Changes to a minibinder against bacterial S-adenosylmethionine decarboxylase proenzyme

The target is a bacterial S-adenosylmethionine decarboxylase proenzyme, with this sequence: MTQPIPSAISPSEVVVPPTGIEWIIDAHGCDQNRLREADRLVALCRDVIGDLGLNVVGQPQVHVFPAPGGVTAVYLLSESHLTLHTYPEYGTATFNLYCCRTRPDWPWRQELTRRLDAFQVSIRSLQRGLAPGSSVAEPLATKRGQR

The starting design is a 76-residue minibinder: GDRVRRTREEVYEQVKDDPGLYKVFTAFMAGYEAAEREDRQGIREAFARRIRRDHPDDRPLLRAVDRLVAALAAAN

The predicted pose of the binder on its target:
Amino acid sequence: MTQPIPSAISPSEVVVPPTGIEWIIDAHGCDQNRLREADRLVALCRDVIGDLGLNVVGQPQVHVFPAPGGVTAVYLLSESHLTLHTYPEYGTATFNLYCCRTRPDWPWRQELTRRLDAFQVSIRSLQRGLAPGSSVAEPLATKRGQR
Amino acid sequence: GDRVRRTREEVYEQVKDDPGLYKVFTAFMAGYEAAEREDRQGIREAFARRIRRDHPDDRPLLRAVDRLVAALAAAN
């Protein structure tokens, strides 16, 4: 944790800075079989990208691991990127979504529970490109910073 | 309250000797307790769905799970 503000993702409280914000999503207690199914995971990523109005550049790179299985996927987007890596042996799925602009929230908790049978979903965000000691930007002059 | 505690103990008795099941149960309870109220219904449904798929003929287990899920829903 390098932020003076707690680094939990709170979609309604996040102010996206000009240089970008990285969303970090971890799902735990997932169904092992679903974490091995590349088609399911690709469909999930497609829905994230489409619902957020993002555009894929080229083809995604998708790799399915031999036993115990797992999938890694990397999507180059016109202004950002999305990555996924699953660990069926641990019931864990991890996502990184970098965005350069303000985005509507995606219903990660609801969808990962529905699609992957996740029992727990952690969503965090990190501002990128901040100078040391900077605070999270706020609309207009409502906060004088925490320096 | 007491209903959640009793039904949780009923599920524990069904899963304690199966390491894989025990891990699923404890992960469910930990995730459920940490979740926001609005997310809990989906988590209850995911748990029940997994147990029915993986243990379709284990009637004592399925009954215990159904009772726990109902108690959690009522307490939510």
């Amino acid at each position: 944790m390098t932020q003076p503000i707690p680094s939990a993702i709170s979609p309604s409280e996040v102010v996206v800075p000009p240089t970008g914000i990285e969303w970090i999503i971890d799902a735990h207690g997932c169904d092992q079989n679903r974490l091995r199914e590349a088609d399911r995971l690709v469909a999930l990523c497609r829905d994230v990208i489409g619902d957020l109005g993002l555009n894929v550049v080229g083809q995604p790179q998708v790799h399915v691991f031999p036993a115990p299985g797992g999938v890694t996927a990397v999507y180059l987007l016109s202004e950002s990127h999305l990555t996924l890596h699953t660990y069926p042996e641990y019931g864990t799925a991890t996502f990184n979504l970098y965005c350069c602009r303000t985005r509507p929230d995606w219903p990660w908790r609801q969808e990962l529970t529905r699609r992957l049978d996740a029992f727990q979903v952690s969503i965090r965000s990190l501002q990128r490109g901040l100078a040391p000691g900077s605070s999270v930007a706020e609309p207009l002059a409502t906060k004088r910073g925490q320096r | 309250g007491d209903r959640v505690r009793r039904t949780r103990e009923e599920v524990y008795e069904q899963v304690k000797d199966d390491p894989g099941l025990y891990k699923v149960f404890t992960a469910f309870m930990a995730g459920y307790e940490a979740a926001e109220r609005e997310d809990r219904q989906g988590i209850r449904e995911a748990f029940a769905r997994r147990i029915r798929r993986d243990h379709p003929d284990d009637r004592p287990l399925l009954r215990a799970v159904d009772r726990l899920v109902a108690a959690l829903a009522a307490a939510n």

Every structure and outcome described here is computed, and none rests on a binding measurement.

The D39->L/A46->V/R50->A variant looks like a much worse binder than the starting design in the predictions. All three changes lie in the binder's third helix. R50 hydrogen bonds to the backbone of target G29 and D117 and lies against D31 and F119, D39 meets target R109 and Q110, and A46 rests on target D117. The variant has no reliable placement on the target. Losing the arginine's hydrogen bonds is a plausible cause, though the changes are not separated.

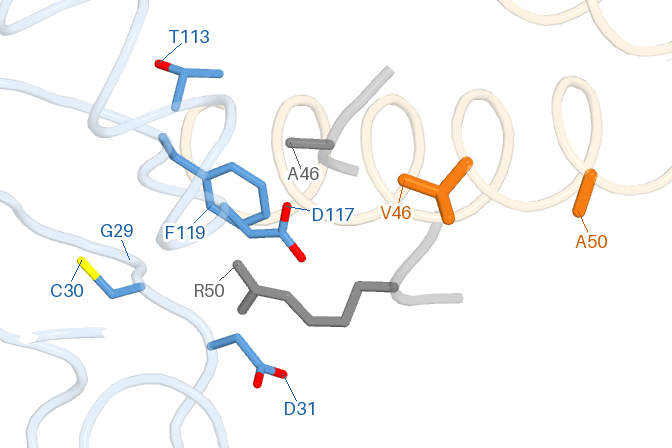
R50->A and A46->V, overlaid on the earlier pose near target G29, D31, D117 and F119, with old side chains gray, new ones orange and target residues blue. Only one of the repeated predictions is pictured each time, with dashes for its possible hydrogen bonds; the discussion ignores those that don't recur across predictions.

With A27->M/F28->Y, predicted association with the target deteriorates sharply. Both original residues, in the binder's second helix, lie against target F119, and the model cannot settle on a pose once they are replaced. Methionine adds considerable bulk and tyrosine adds a polar hydroxyl, either of which might disturb a close fit around that ring.

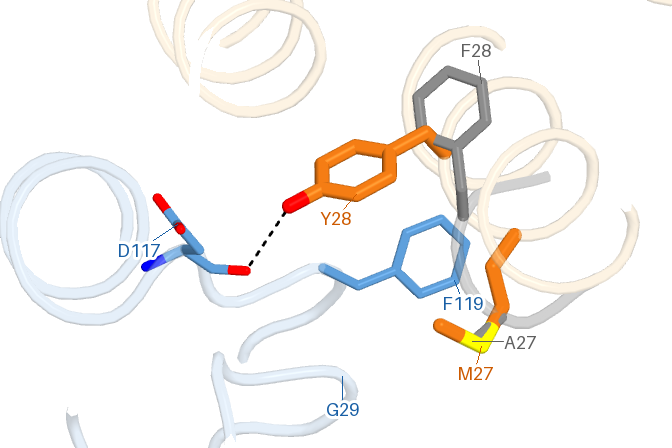
A27->M and F28->Y beside target G29, D117 and F119.

Judged against the starting design, I43->V/R53->Q confers diminished predicted binding. In the third helix, valine still reaches target F119, though with one carbon fewer than isoleucine. Glutamine gives up the salt bridge that R53 makes to target D31 and only grazes R34 and D117. It also removes a positive charge near target R34, but any relief from that repulsion seems too small to offset the losses.

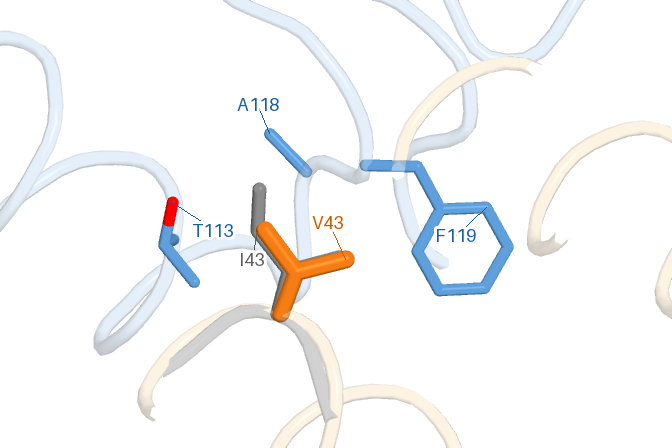
I43->V with target T113, A118 and F119.

The modelled interface for V24->L/A27->S is likely better than that of the starting design. In the second helix, the longer leucine keeps the contact with target F119 and also reaches G29, while residue 27 leaves F119 to sit against target H28. The binder shifts as a whole. Its K23 gains a hydrogen bond to target T92, its R50 gains one to the backbone of C30, and its A46 moves from D117 to F119. Binder D39 lets go of target R109 and Q110. The gain may come from this new seating, and neither change can claim it alone. This variant becomes the parent sequence.

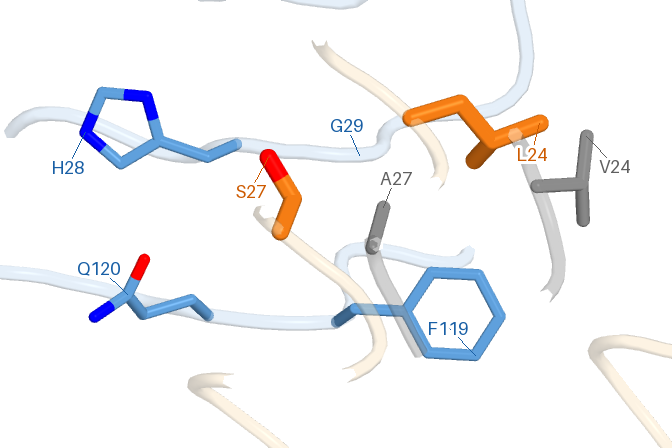
V24->L and A27->S near target H28, G29, F119 and Q120.

By the model's reckoning, the K23->A/L24->I/D39->A variant is a far weaker binder than the parent sequence. No dependable complex emerges. Binder D39 has no lasting contact by now, so suspicion falls on the other two changes. Alanine cannot make the hydrogen bonds from K23 to target H28 and T92, and isoleucine, which branches close to the backbone, may fit against G29 and F119 less well than leucine.

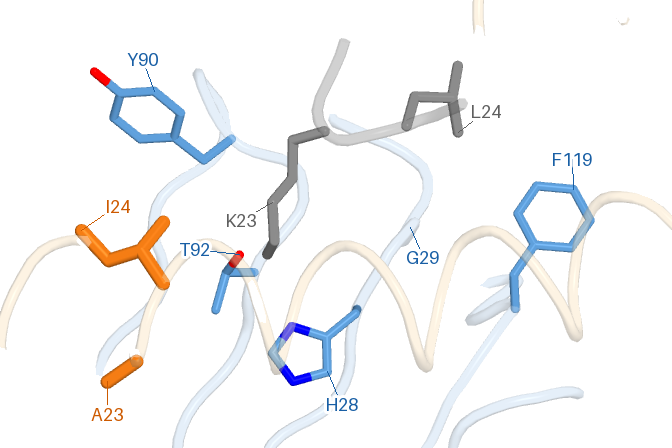
K23->A and L24->I, overlaid on the earlier pose near target H28, G29, T92 and F119.

The P19->L/L24->M/R53->N variant is predicted to bind much worse than the parent sequence. In the second helix, L19 makes fuller contact with target Y90 than proline does, and M24 still covers G29 and F119. However, N53 loses the salt bridge to target D31, and binder K23 trades its hydrogen bond to T92 for contact with Y90. The added nonpolar contact apparently does not make up for these polar losses.

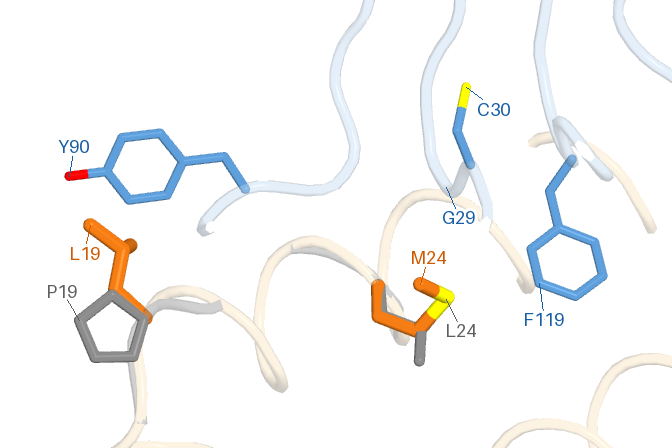
L24->M and P19->L with target G29, C30, Y90 and F119.

With F28->M/F47->Y/R53->K, modelled association again falls steeply. Yet binder M28 and Y47 both stay against target F119, and K53 keeps the salt bridge to D31. The one new feature is that binder D54 comes close to the like charge of target D31. The contacts explain little of so large a loss, although the phenylalanines may provide a fit that similar side chains do not reproduce.

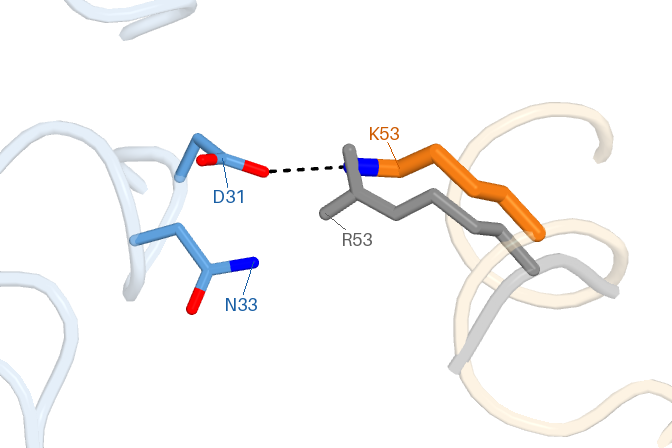
R53->K beside target D31 and N33.

Judged against the parent sequence, R3->E/D54->Y/L68->V confers improved predicted binding. D54, in the third helix, only brushes target Q32 and puts a negative charge in the neighbourhood of D31. Tyrosine removes that charge, lies along target D31, Q32 and N33, and hydrogen bonds to D31 and N33. Binder R50 also gains a salt bridge to D31. Residues 3 and 68, in the first and fourth helices, have no steady contact before or after, so Y54 is the likeliest source of the gain, though it is not tested alone. All three changes are carried into the new parent sequence.

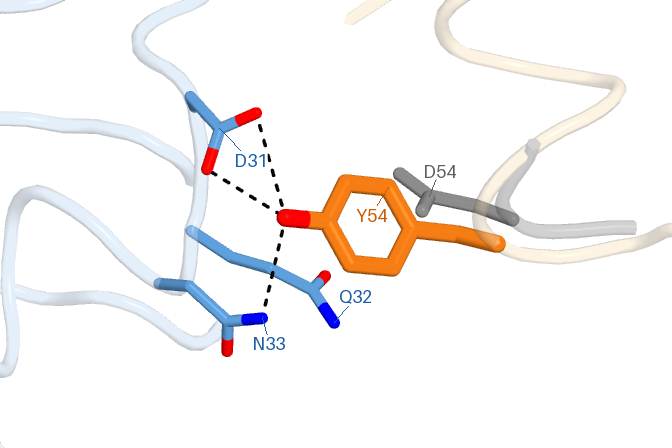
D54->Y with target D31, Q32 and N33.

The computed interface for G20->F/A46->F/R53->T is likely far worse than that of the parent sequence. Binder G20 sits just within reach of target E89 and Y90, and A46 rests against F119. Large rings in place of these small residues may crowd the interface, while threonine cannot supply the salt bridge from position 53 to target D31. The model finds no convincing way to dock the variant.

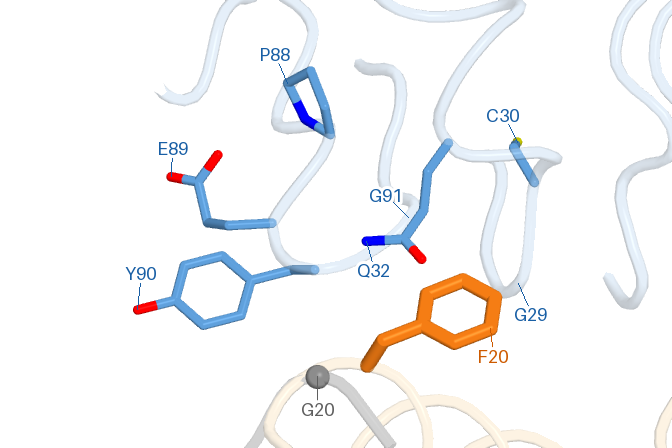
G20->F near target G29, C30, Q32 and the stretch from P88 to G91.

By the model's reckoning, G1->S/Q14->L/A30->P gives a much weaker binder than the parent sequence, with no trustworthy pose. G1 at the binder's terminus and Q14 in its first helix make no regular contact, and A30 only skims target Q120, so lost contacts are an unlikely explanation. Proline lacks the backbone amide hydrogen that a helix needs, and at position 30 it could distort the helix carrying binder K23, L24 and F28.

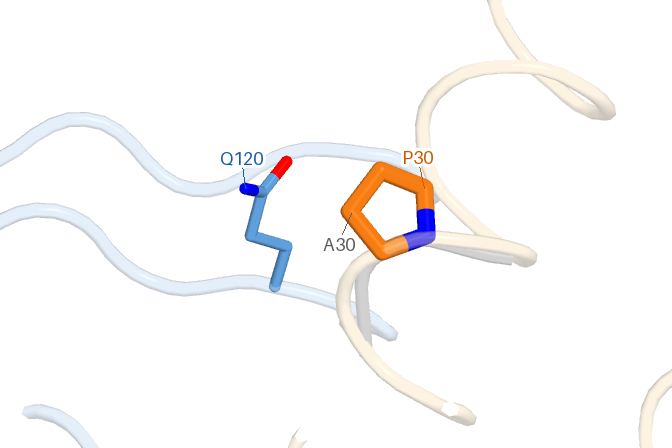
A30->P, overlaid on the earlier pose beside target Q120.

The G1->S/Y22->V/A30->P variant looks like a worse binder than the parent sequence in the model. None of the new side chains holds a contact, but the pose moves. Binder K23 loses its hydrogen bonds to target H28 and T92, and L24 leaves G29. In the third helix, D39 returns to target R109, A46 touches D117, and R49 hydrogen bonds to the backbone of T113. This fits a disturbed second helix, to which either the proline or the loss of the large Y22 side chain could contribute.

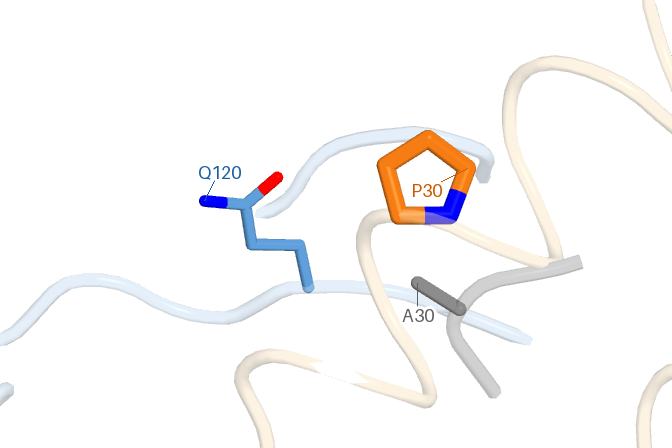
A30->P next to target Q120.

With P19->L/L24->H/Y54->Q, predicted association deteriorates badly and the binder's position becomes uncertain. Histidine brings a polar ring to the spot where L24 covers target G29 and F119. Glutamine can hydrogen bond, but lacks the broad face that Y54 lays along target D31, Q32 and N33. Either could account for the loss, and the effect of replacing binder P19, at the edge of target Y90, cannot be picked out.

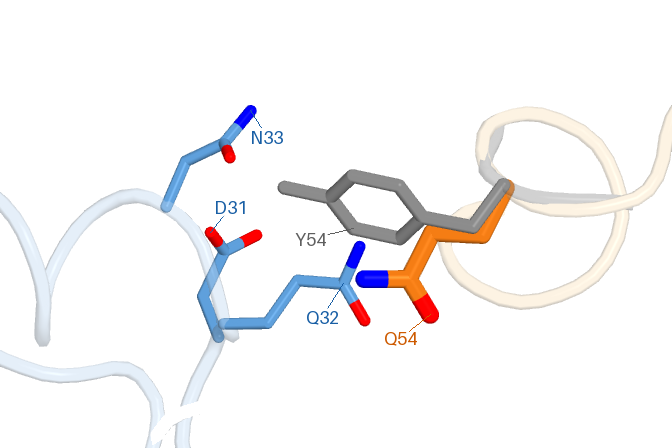
Y54->Q, overlaid on the earlier pose with target D31, Q32 and N33.

Judged against the parent sequence, G20->N/K23->W/F28->L confers greatly diminished predicted binding. No credible pose remains. All three changes fall on the second helix: asparagine adds bulk near target E89 and Y90, tryptophan replaces the flexible amine-tipped chain that bonds to H28 and T92, and leucine removes an aromatic partner of F119. Each is a reasonable suspect.

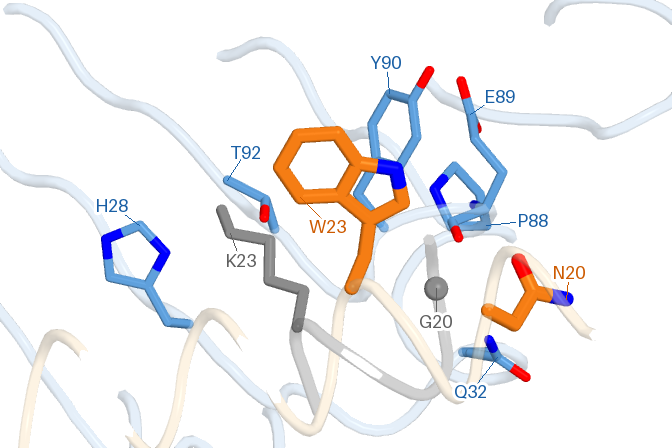
G20->N and K23->W near target H28, E89, Y90 and T92.

The predicted interface for G1->S/Y32->I is likely worse than that of the parent sequence. Neither position holds onto the target before or after, yet binder I43 and A46 come away from target F119, and K23 swaps its hydrogen bond to T92 for contact with Y90. A new salt bridge from binder R50 to target D117 appears not to compensate. Y32, in the second helix, may help to position the binding helices, but that is an inference from indirect effects.

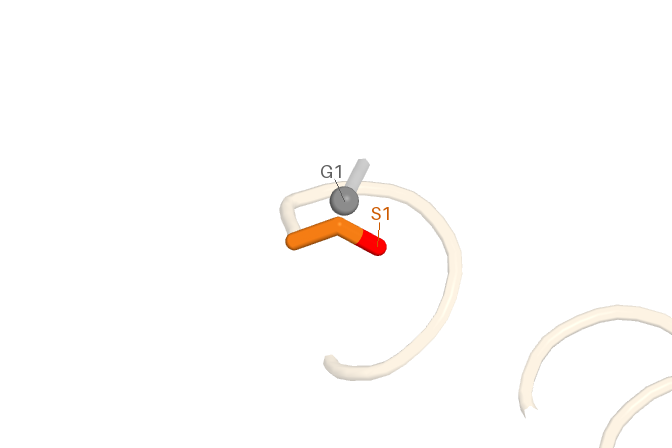
G1->S, with no target residue close enough to be drawn.

The model reckons A30->V/A46->I/Y54->F a far weaker binder than the parent sequence and cannot place it with confidence. Phenylalanine keeps the ring at position 54 but drops the hydroxyl, and probably with it hydrogen bonding to target D31 and N33. The two alanines, near target Q120 and F119, give way to bulkier branched residues that favor helices less. The result therefore does not isolate the value of the hydroxyl.

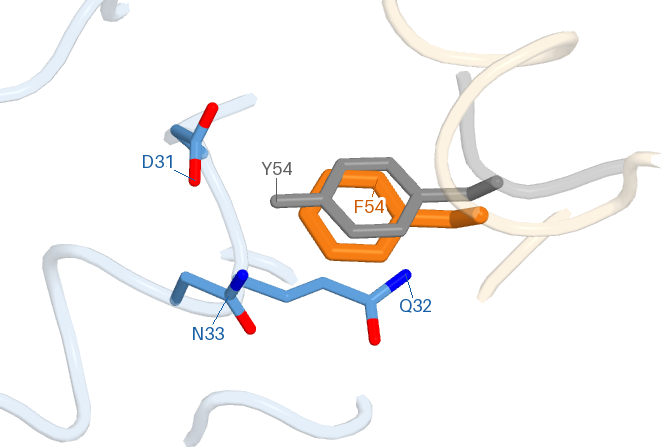
Y54->F beside target D31, Q32 and N33.

The D2->S/L72->V variant looks, in prediction, like a worse binder than the parent sequence. These positions in the first and fourth helices have no sustained contact with the target. The only interface difference is the loss of the salt bridge from binder R50 to target D31, and the contacts do not show how the changes bring that about.

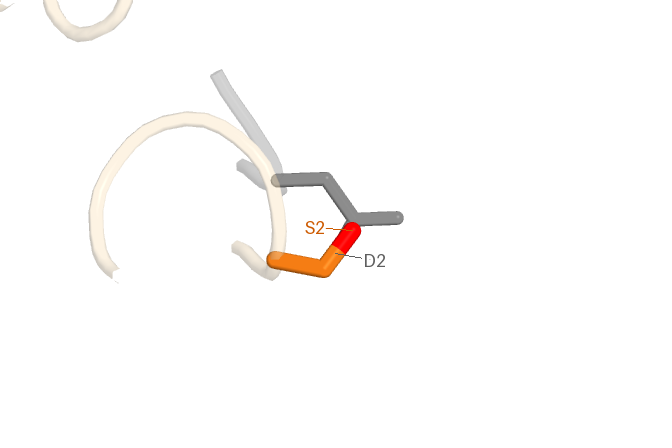
D2->S, with the old binder overlaid on the new pose and no target residue near enough to be drawn.

With L24->I/R50->I/R53->V, computed association suffers heavily and no well-defined complex is found. Replacing both binder arginines removes their salt bridges to target D31, along with the hydrogen bonds from R50 to the backbone of G29, C30 and D117. Short hydrocarbon side chains can restore none of this, which is probably reason enough, whatever isoleucine does at position 24.

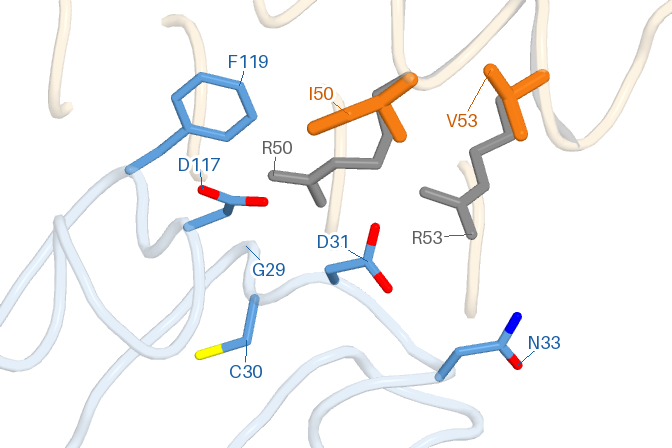
R50->I and R53->V, overlaid on the earlier pose near target G29, C30, D31, D117 and F119.

Judged against the parent sequence, Q14->L/A30->P confers much poorer predicted binding. The pose is as uncertain as when G1->S accompanies this pair, so that terminal change is not needed for the loss. Binder A30 has only a glancing contact with target Q120, which again points to an effect on the helix. The milder loss with G1->S/Y22->V/A30->P suggests that Q14->L may add harm of its own.

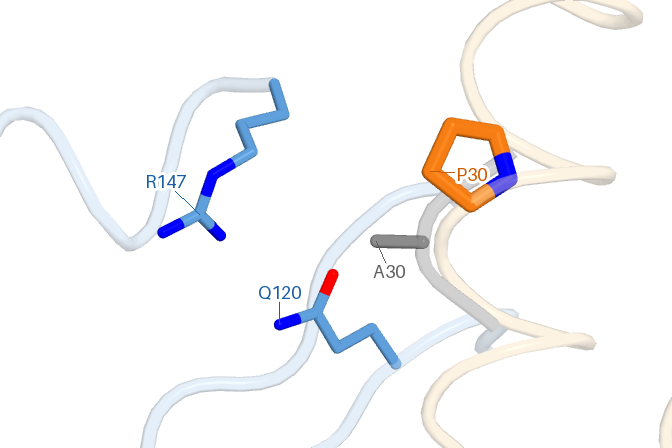
A30->P with target Q120 and R147.

The best design overall carries R3->E/V24->L/A27->S/D54->Y/L68->V. It is predicted to bind far better than the starting design, and its interface is modelled with confidence. Its sequence is: GDEVRRTREEVYEQVKDDPGLYKLFTSFMAGYEAAEREDRQGIREAFARRIRRYHPDDRPLLRAVDRVVAALAAAN

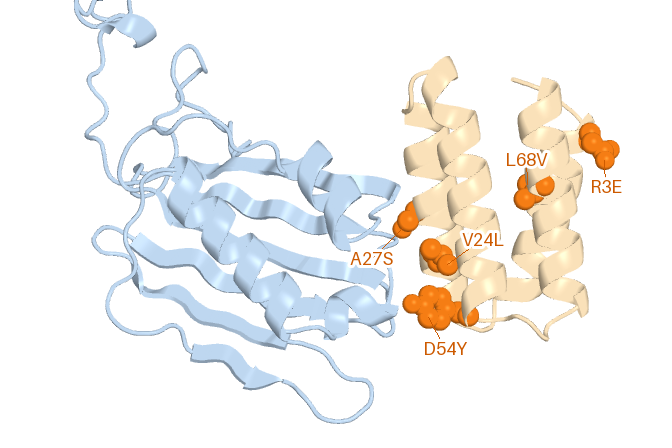
The final complex, with the target pale blue, the binder pale orange and the side chains that differ from the start shown as orange spheres.

The predictions favor a binder that surrounds target F119 with closely fitted nonpolar side chains from its second and third helices: leucine at 24, phenylalanine at 28 and 47, isoleucine at 43 and a small alanine at 46. Beside this cluster, they favor a small serine at binder position 27 against target H28, and lysine at 23 to hydrogen bond to H28 and T92.

The target loop around D31 appears to want positive charge and hydrogen bond donors. Binder R50 bridges to D31 while bonding to the backbone of G29, C30 and D117, and R53 also pairs with D31. Position 54 does best in the predictions as tyrosine, whose ring and hydroxyl suit target D31, Q32 and N33.

The predictions argue against an acidic side chain near target D31, against replacing binder K23, R50 or R53, against added bulk at binder positions 20 and 46, and against proline at 30. Even conservative swaps around target F119 appear in poorer variants, as do some changes away from the interface. Since every variant combines several changes, these preferences are firmer as a pattern than at any single position.